Designing a binder for a DUF2750 domain: a walk through the replacements

Our target was a DUF2750 domain-containing protein from the bacterium Acinetobacter; the name marks a domain of unknown function. Everything here, structures and binding effects alike, was computed rather than measured, so experiments might disagree.

The target chain, possibly one domain of the full protein, read: MENQSKQNQQEQFEFGILVLKHERPLFEENYVNMGGRMDFLKWSECSDGTGSYQPDWTAIGEADIDDPHFDDQIQEHAEHVTGCLQSWLECAKSKAIPEGYYLMPMQPSLEMLQKAEQEFNDLDIEDIQDRIVFAHQAMIQALIQSA

The starting binder, a miniprotein of 80 residues, read: MSEEERIRQNPNGPYLLLNEEEMSIFDELSKRMFERYLKKHGGKVSAEIIEKFYETIIEAILAYIEFGPEALFFFFFFFS

This is the structural model for those sequences.
Amino acid sequence: MENQSKQNQQEQFEFGILVLKHERPLFEENYVNMGGRMDFLKWSECSDGTGSYQPDWTAIGEADIDDPHFDDQIQEHAEHVTGCLQSWLECAKSKAIPEGYYLMPMQPSLEMLQKAEQEFNDLDIEDIQDRIVFAHQAMIQALIQSA
Amino acid sequence: MSEEERIRQNPNGPYLLLNEEEMSIFDELSKRMFERYLKKHGGKVSAEIIEKFYETIIEAILAYIEFGPEALFFFFFFFS
Repeated sequence: MENQSKQNQQEQFEFGILVLKHERPLFEENYVNMGGRMDFLKWSECSDGTGSYQPDWTAIGEADIDDPHFDDQIQEHAEHVTGCLQSWLECAKSKAIPEGYYLMPMQPSLEMLQKAEQEFNDLDIEDIQDRIVFAHQAMIQALIQSA
Repeated sequence: MSEEERIRQNPNGPYLLLNEEEMSIFDELSKRMFERYLKKHGGKVSAEIIEKFYETIIEAILAYIEFGPEALFFFFFFFS
């Protein structure tokens, strides 16, 4: 049971990484077009594919900025822009799955199959149609992204 | 939406976008296939059988997306 929940969470995480990779260049273009400042920021990617904006200390050093508070200000700005990206990604997840659509794997995961097998073979449910409905709902629950 | 626009690539394999009508078709085919299987064979349904039925239904829905409702006539009739 705990392993099934962890595998479903891993699949949702991996979908989020695909959305991130696709959307981040679009976010940056839109952010700059709307007047946002991206100078002195760089994307810092973690090994799991997630990441955040961080100050680009090389670019900052080359610019020779004469402001003793700049380091704190650019750090706060990097955090702000990362938050903007996260908001963009939540909206993009909705657009990547159009309203009224479901995202289904073309091959079922082991978790989907194990959960469906459990529900199909639940002997406490005597009605065959109910057993089919519950197994189908279990497969769908394993596939549906968090709303 | 074309069949190619329905597919989303993922490191774990491709995913298919289904609208509400296509999801209803999935539900109906699933119910008919498993009901027929249980009536004919009784007992438990293995994960391998579930996998084969799932993949067959996905193929039927792809055929529906490409060719329209006539592609499904065999599946609904056969499993009714």

The site on the target centered on a strand, Tyr102 to Pro105, with loops at both ends. Beside it lay helices offering target Leu113, Phe120, Ile132 and Met139, so much of the surface was greasy, with polar groups such as Gln107, Glu117, Gln129 and His136 among them. The binder laid its second strand, residues 14 to 18, along the target strand and set two helices against the target's helices. Each trial below was compared with the best design so far, the reference.

The first trial combined p.Leu18Ser, p.Val45Ala and p.Ala47Pro. As for these three together, the binder was predicted to end up binding much worse, and the reference stayed. In the reference, Leu18 sat on the second strand, sharing backbone hydrogen bonds with target Tyr102 and covering target Met104. Val45, in a loop, touched target Phe120, and the backbones of Val45 and Ala47 bonded to target Asn121 and Glu117. The model gave no reliable placement for the variant, so its contacts could not be read. Proline has no backbone NH to offer, which may have contributed, but the three were never separated.

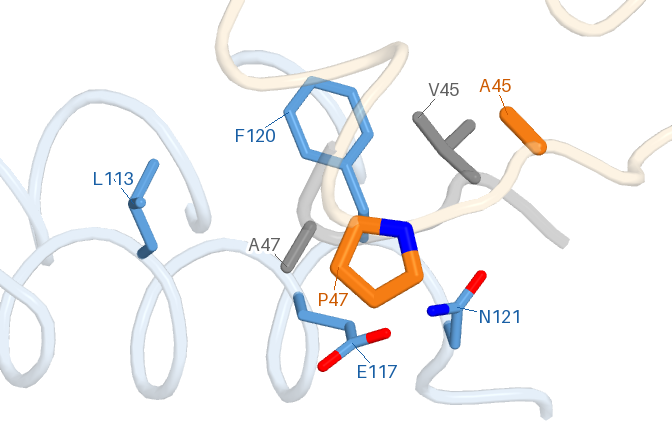
Close-up of p.Val45Ala and p.Ala47Pro, the variant laid onto the earlier design's pose, with the old side chains gray, the new ones orange and target Leu113, Glu117, Phe120 and Asn121 blue. Throughout, dashed lines are the polar contacts of just the one model drawn; some don't hold up in repeat predictions, and the text doesn't count them.

Next came p.Pro14Arg with p.Glu35Asn. It was a pair whose predicted consequence for binding was small: binding held about level, and the reference was kept. Position 14, at the start of the second strand, kept its backbone bond and its contact with target Met106. Position 35, on the first helix, still hydrogen-bonded to target Gln129, as a polar asparagine can. The preserved contacts fit the result.

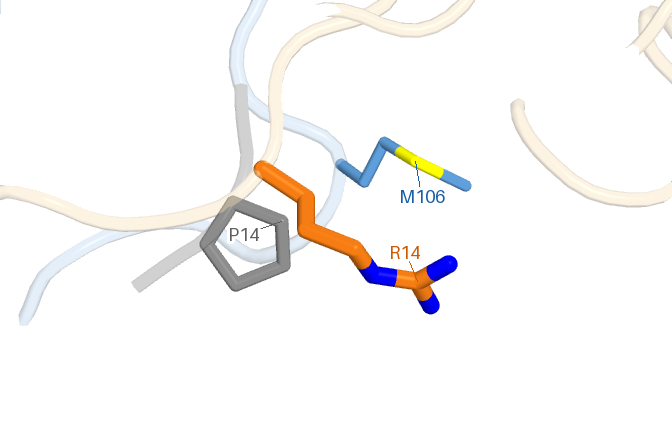
Close-up of p.Pro14Arg, with target Met106 drawn.

The third trial was p.Glu51Tyr alone. Comment attached to p.Glu51Tyr: it seemed, in the prediction, not to matter for binding, and the reference stayed. Residue 51 sat on the second helix, against target Pro108 and Leu113. Tyrosine touched the same two residues, so exchanging a charge for an aromatic ring apparently bought nothing more.

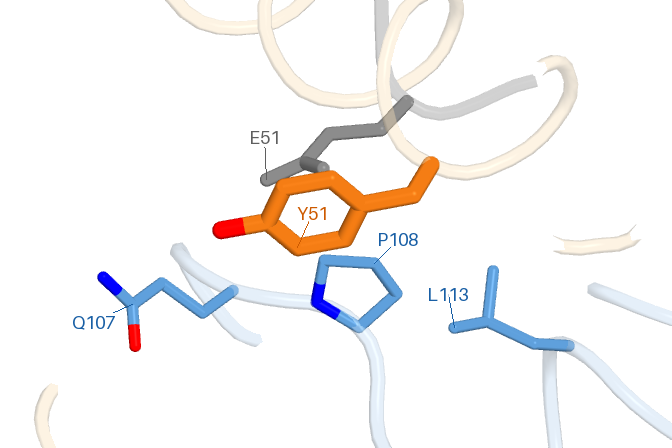
Close-up of p.Glu51Tyr, with target Gln107, Pro108 and Leu113 drawn.

Then p.Leu16Thr and p.Ile50Trp were tried together. Computationally, the binder carrying them bound far less favorably than the reference, which was retained. Leu16 lay mid-strand, sharing backbone hydrogen bonds with target Met104; Ile50, on the second helix, nestled among target Leu113, Ala116, Glu117 and Phe120. The variant had no dependable pose. Tryptophan is much bulkier than isoleucine and may not have fitted, though threonine could equally have been at fault.

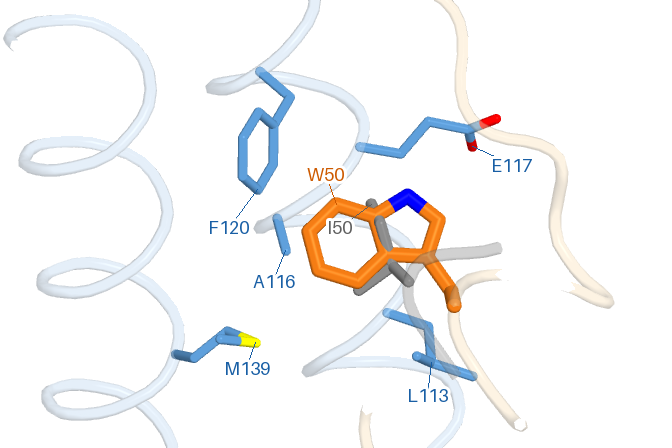
Close-up of p.Ile50Trp, the variant laid onto the earlier design's pose, with target Leu113, Ala116, Glu117, Phe120 and Met139 drawn.

The fifth trial paired p.Ser30Phe with p.Glu35Leu, both on the first helix. The pair made, by prediction, a better binder, and it became the new reference. Ser30 had made only faint contact with target Ile132; Phe30 reached target Ile132, His136 and Met139. Leu35 gave up the hydrogen bond to target Gln129 but lay against that residue and Ile132. More greasy surface against a greasy patch is the likely reason, with the credit shared.

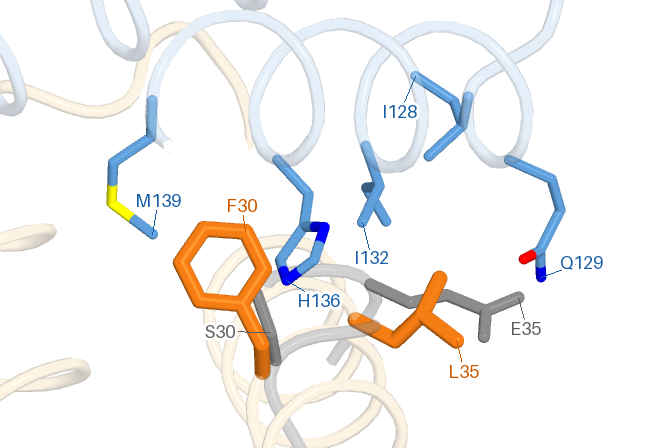
Close-up of p.Glu35Leu and p.Ser30Phe, with target Ile128, Gln129, Ile132, His136 and Met139 drawn.

On that new reference, p.Leu18Glu and p.Ile50Met were introduced. What they produced, where the target was concerned, was much weaker predicted binding, and they were dropped. Leu18 had covered target Met104, and Ile50 had sat against target Leu113, Ala116 and Glu117. No trustworthy pose emerged. Glutamate's charge suits a greasy contact poorly, which may explain part of the loss, but the methionine was never tested alone.

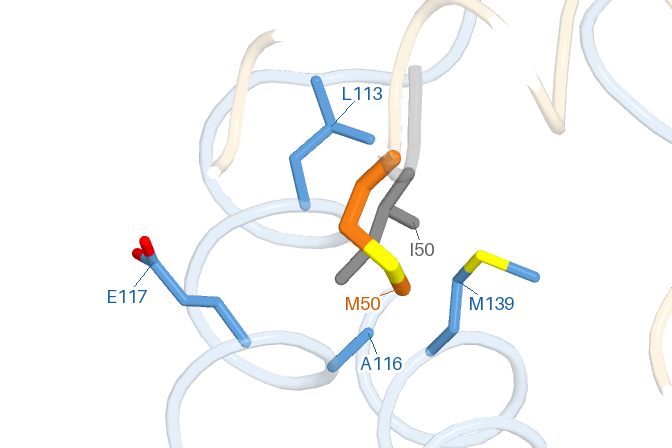
Close-up of p.Ile50Met, the variant laid onto the earlier design's pose, with target Leu113, Ala116, Glu117 and Met139 drawn.

The seventh trial was p.Ile7Leu with p.Phe30Asn. As for this pair, the binder was expected to end up binding about as well as before, so the reference did not change. Leu7, on the first strand, kept only a light touch on target Met106. Asn30 lost the contact with target Met139 and just grazed Ile132 and His136. The contacts do not explain why so little changed, and the result cautions against crediting Phe30 too heavily.

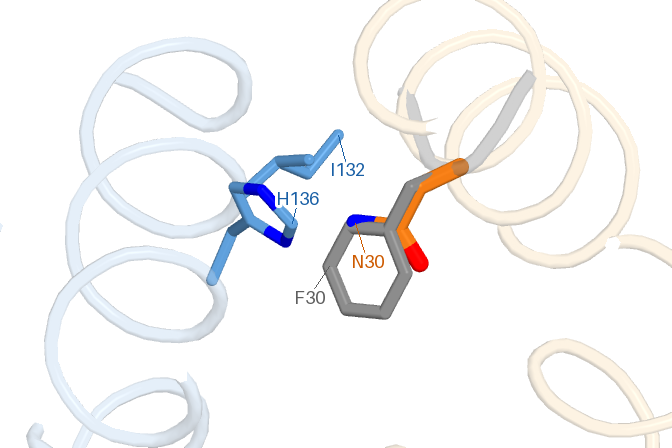
Close-up of p.Phe30Asn, the old binder laid onto the new pose, with target Ile132 and His136 drawn.

Next, p.Glu55Gln stood alone. It was a replacement whose modelled consequence was neutral: binding held, and the reference remained. Glu55, on the second helix, had lightly brushed target Gln107 and Pro108. Gln55 formed a hydrogen bond to target Gln107, but one extra polar contact, perhaps at the margin, gave no clear gain.

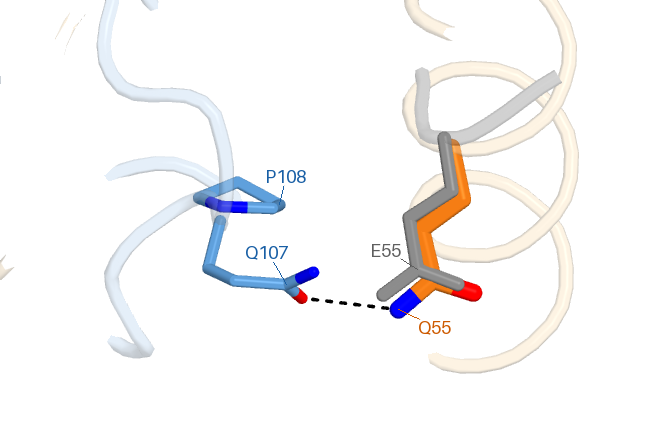
Close-up of p.Glu55Gln, with target Gln107 and Pro108 drawn.

The ninth trial joined p.Phe34Met, p.Leu38Met and p.Tyr54Val. Comment attached to the trio: it seemed, computationally, to hurt binding, and the reference was kept. On the first helix, Met34 still met target Phe120 and Ile132, and Met38 added target Ile128 to Phe120. On the second helix, Tyr54 had touched target Met104, Pro105, Pro108, Met112 and Met139 and bonded to the backbone of Pro105. Val54 kept only Pro108 and Met139. The loss of that broad contact is a plausible cause, not an isolated one.

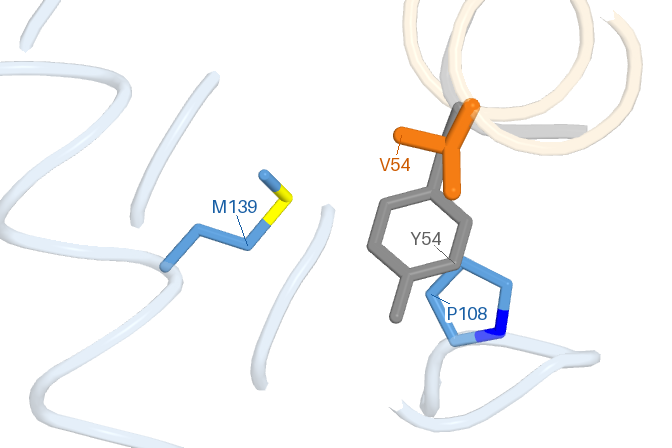
Close-up of p.Tyr54Val, the old binder laid onto the new pose, with target Pro108 and Met139 drawn.

Then came p.Leu16Asp and p.Phe34Val. Computationally, the binder carrying both bound far less favorably than the reference, which stayed. Leu16 had shared the strand's backbone bonds with target Met104, and Phe34 had rested on target Phe120 and Ile132. The variant's pose was unreliable. A charge mid-strand and a smaller side chain on the helix are both suspects.

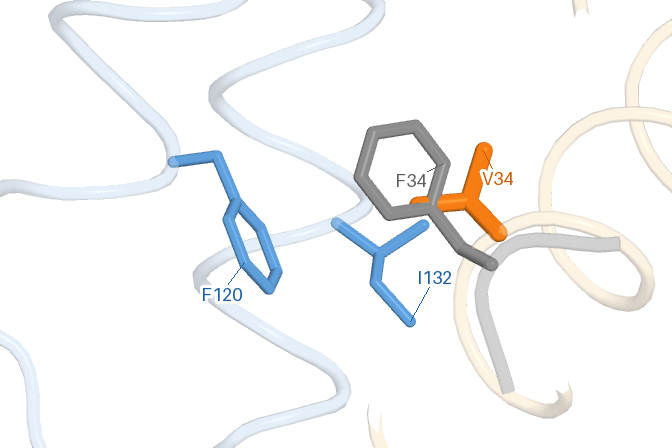
Close-up of p.Phe34Val, the variant laid onto the earlier design's pose, with target Phe120 and Ile132 drawn.

The eleventh trial was p.Tyr54Ala, by itself. The prediction was a worse binder, and the reference held. Of tyrosine's wide set of contacts, Ala54 kept only target Pro108, and the hydrogen bond to the backbone of target Pro105 went too. With one replacement, the inference is cleaner: the large aromatic side chain itself seemed to matter here.

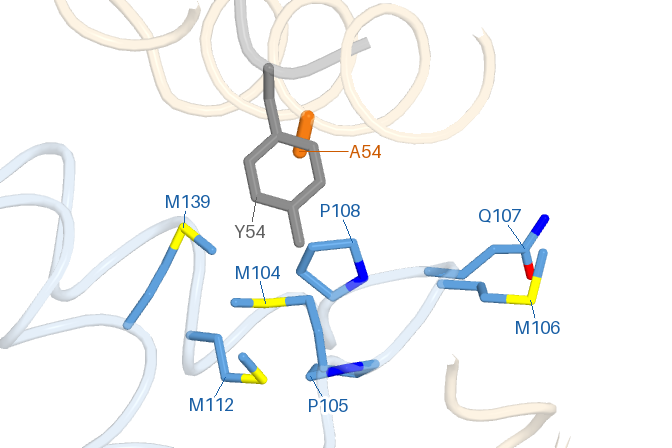
Close-up of p.Tyr54Ala, with target Met104, Pro105, Met106, Gln107, Pro108, Met112 and Met139 drawn.

Next, p.Arg8Ala was paired with p.Asp27Asn. What they produced, where the target was concerned, was weaker predicted binding, so neither was adopted. Arg8, on the first strand, had lain against target Leu103; Ala8 scarcely reached it. On the first helix, Asn27 kept the hydrogen bond to target His136 but less of the surrounding contact. The shortened side chain at position 8 was a candidate cause, unproven from this pair.

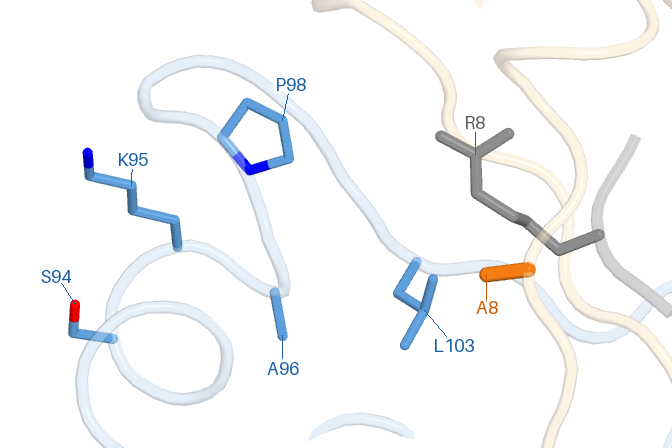
Close-up of p.Arg8Ala, with target Ser94, Lys95, Ala96, Pro98 and Leu103 drawn.

The thirteenth trial set p.Arg8Ile beside p.Phe30Ala. As for this pair, the binder was predicted to end up binding worse, and the reference stayed. Ile8 left target Leu103 for His22, while Ala30 held no steady contact where Phe30 had met target Ile132, His136 and Met139. Leu35 and Leu38 of the binder both gained target Ile128, evidently without making up the difference. Lost contact at either position could be responsible.

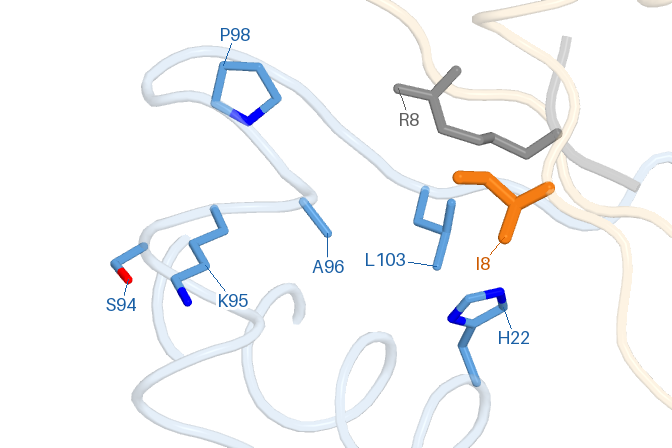
Close-up of p.Arg8Ile, with target His22, Ser94, Lys95, Ala96, Pro98 and Leu103 drawn.

Then p.Asn19Ser and p.Val45Leu were tried, both in loops. It was a pair whose predicted effect was close to nil, and the reference was unchanged. Ser19 still touched target Tyr101. Leu45 still touched target Phe120, and its backbone still bonded to target Asn121. Similar chemistry in similar places fits that outcome.

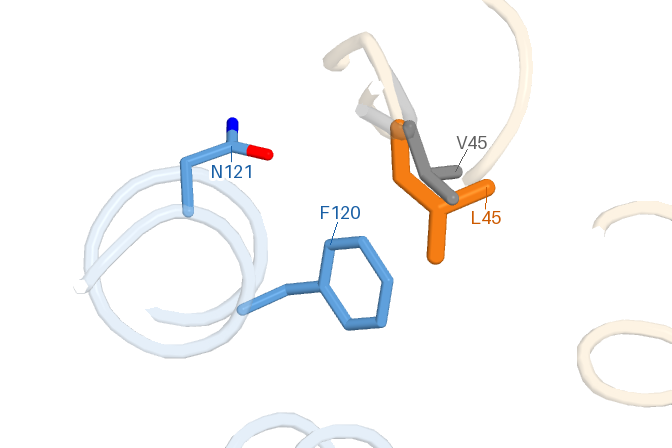
Close-up of p.Val45Leu, the old binder laid onto the new pose, with target Phe120 and Asn121 drawn.

The fifteenth trial took p.Asp27Asn alone. Comment attached to p.Asp27Asn: it seemed, by the model, not to matter for binding, and the reference was kept. The hydrogen bond to target His136 survived the loss of charge. Set beside the earlier pair, this points toward p.Arg8Ala as the more harmful member there.

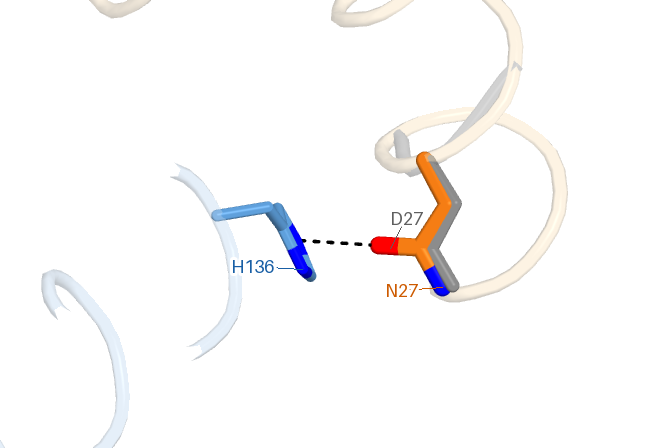
Close-up of p.Asp27Asn, the old binder laid onto the new pose, with target His136 drawn.

At the same position, p.Asp27Gly followed. Computationally, the binder carrying it bound favorably compared with the reference, and replaced it. Gly27 gave up the hydrogen bond to target His136 and hardly met that residue. Elsewhere, binder Arg8 gained contact with target Ser94 and a hydrogen bond to its backbone, which may have helped. Removing the charge cannot be the whole explanation, since asparagine had done that without benefit.

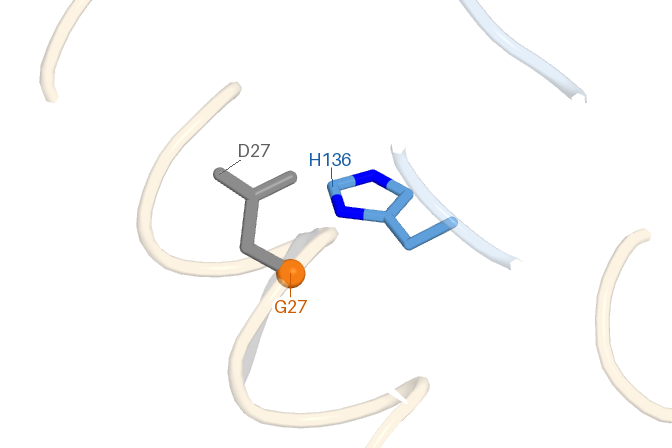
Close-up of p.Asp27Gly, the old binder laid onto the new pose, with target His136 drawn.

Next was p.Phe26Val, alone on the first helix. The prediction was a much worse binder, and the reference stayed. Phe26 had spanned target Met104, His136 and Met139; the smaller Val26 kept only Met104. Binder Arg8 also lost its bond to target Ser94 and its contact with Leu103. A large aromatic side chain seemed hard to replace here.

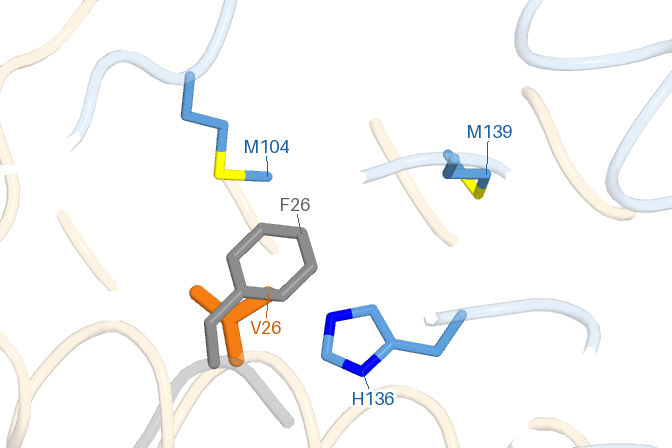
Close-up of p.Phe26Val, with target Met104, His136 and Met139 drawn.

The eighteenth trial combined p.Phe34Leu and p.Tyr54His. What they produced, where the target was concerned, was much weaker predicted binding, and they were set aside. Leu34 kept target Phe120 and Ile132. His54 kept the hydrogen bond to the backbone of target Pro105, but lost contact with the side of Pro105 and with Met112. Binder Phe26 also came away from target His136 and Met139. The smaller ring may have filled the site less well, though the pair was not separated.

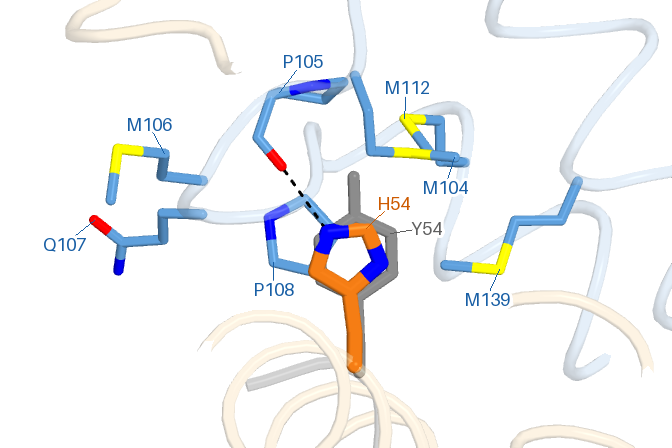
Close-up of p.Tyr54His, with target Met104, Pro105, Met106, Gln107, Pro108, Met112 and Met139 drawn.

Then p.Ile7Thr, p.Leu18Met and p.Glu55Lys were made together. As for these three, the binder was predicted to end up binding better, and it became the reference. Thr7 made firmer contact with target Met106. Met18 kept both the backbone bonds to target Tyr102 and the cover over Met104, and Lys55 gained a hydrogen bond to target Gln107. Keeping the strand greasy while adding a polar contact at the edge may account for the gain, but no single replacement earned it.

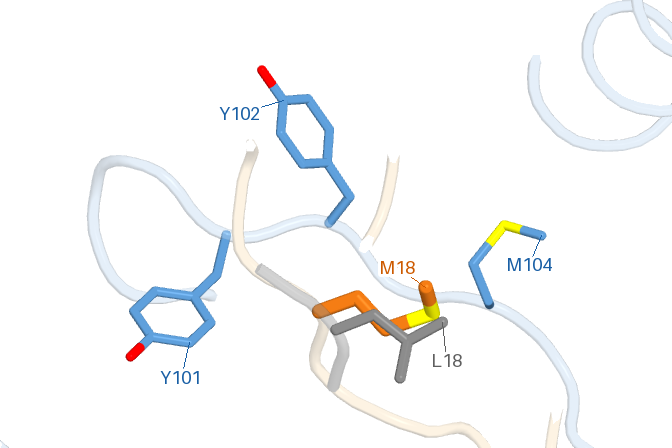
Close-up of p.Leu18Met, with target Tyr101, Tyr102 and Met104 drawn.

That closed the series, and this last reference was the overall best, predicted to bind far better than the start. It carried p.Ile7Thr, p.Leu18Met, p.Asp27Gly, p.Ser30Phe, p.Glu35Leu and p.Glu55Lys.

The best design read: MSEEERTRQNPNGPYLLMNEEEMSIFGELFKRMFLRYLKKHGGKVSAEIIEKFYKTIIEAILAYIEFGPEALFFFFFFFS

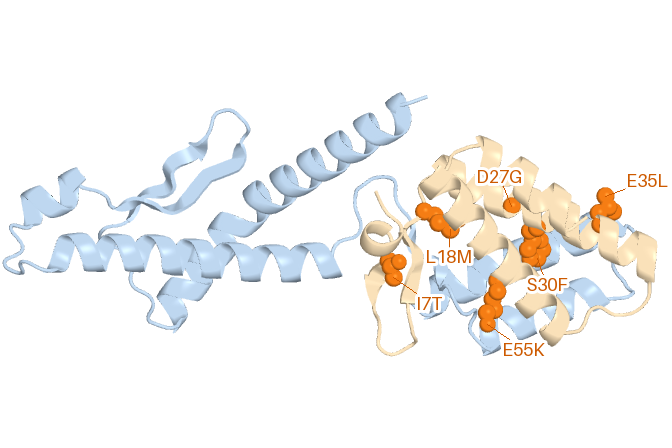
The whole final complex, target pale blue and binder pale orange, with the side chains that differ from the start as orange spheres.

So what did this target want from a binder? The predictions favored a second strand paired along target Tyr102 to Met106, with a greasy residue at 18: leucine and methionine served, while serine and glutamate appeared only in failing combinations. Polar replacements at 16 also failed, always in company. On the helices, the clearest single results called for a large aromatic at 26, over target Met104, His136 and Met139, and tyrosine at 54, around Pro105 and Met112. Arginine at 8 looked worth keeping. Phenylalanine at 30 and leucine at 35 came in with a gain, yet asparagine at 30 cost little in one pairing. Position 27 did best as glycine, for reasons the contacts only partly show. Positions 51 and 55, at the edge near target Gln107 and Pro108, tolerated change, and polar side chains there could bond to Gln107. Positions 34 and 50 remained unsettled, since every replacement there came with others. What the predictions advise against is shrinking the aromatics at 26 and 54, or putting charge into the middle of the strand.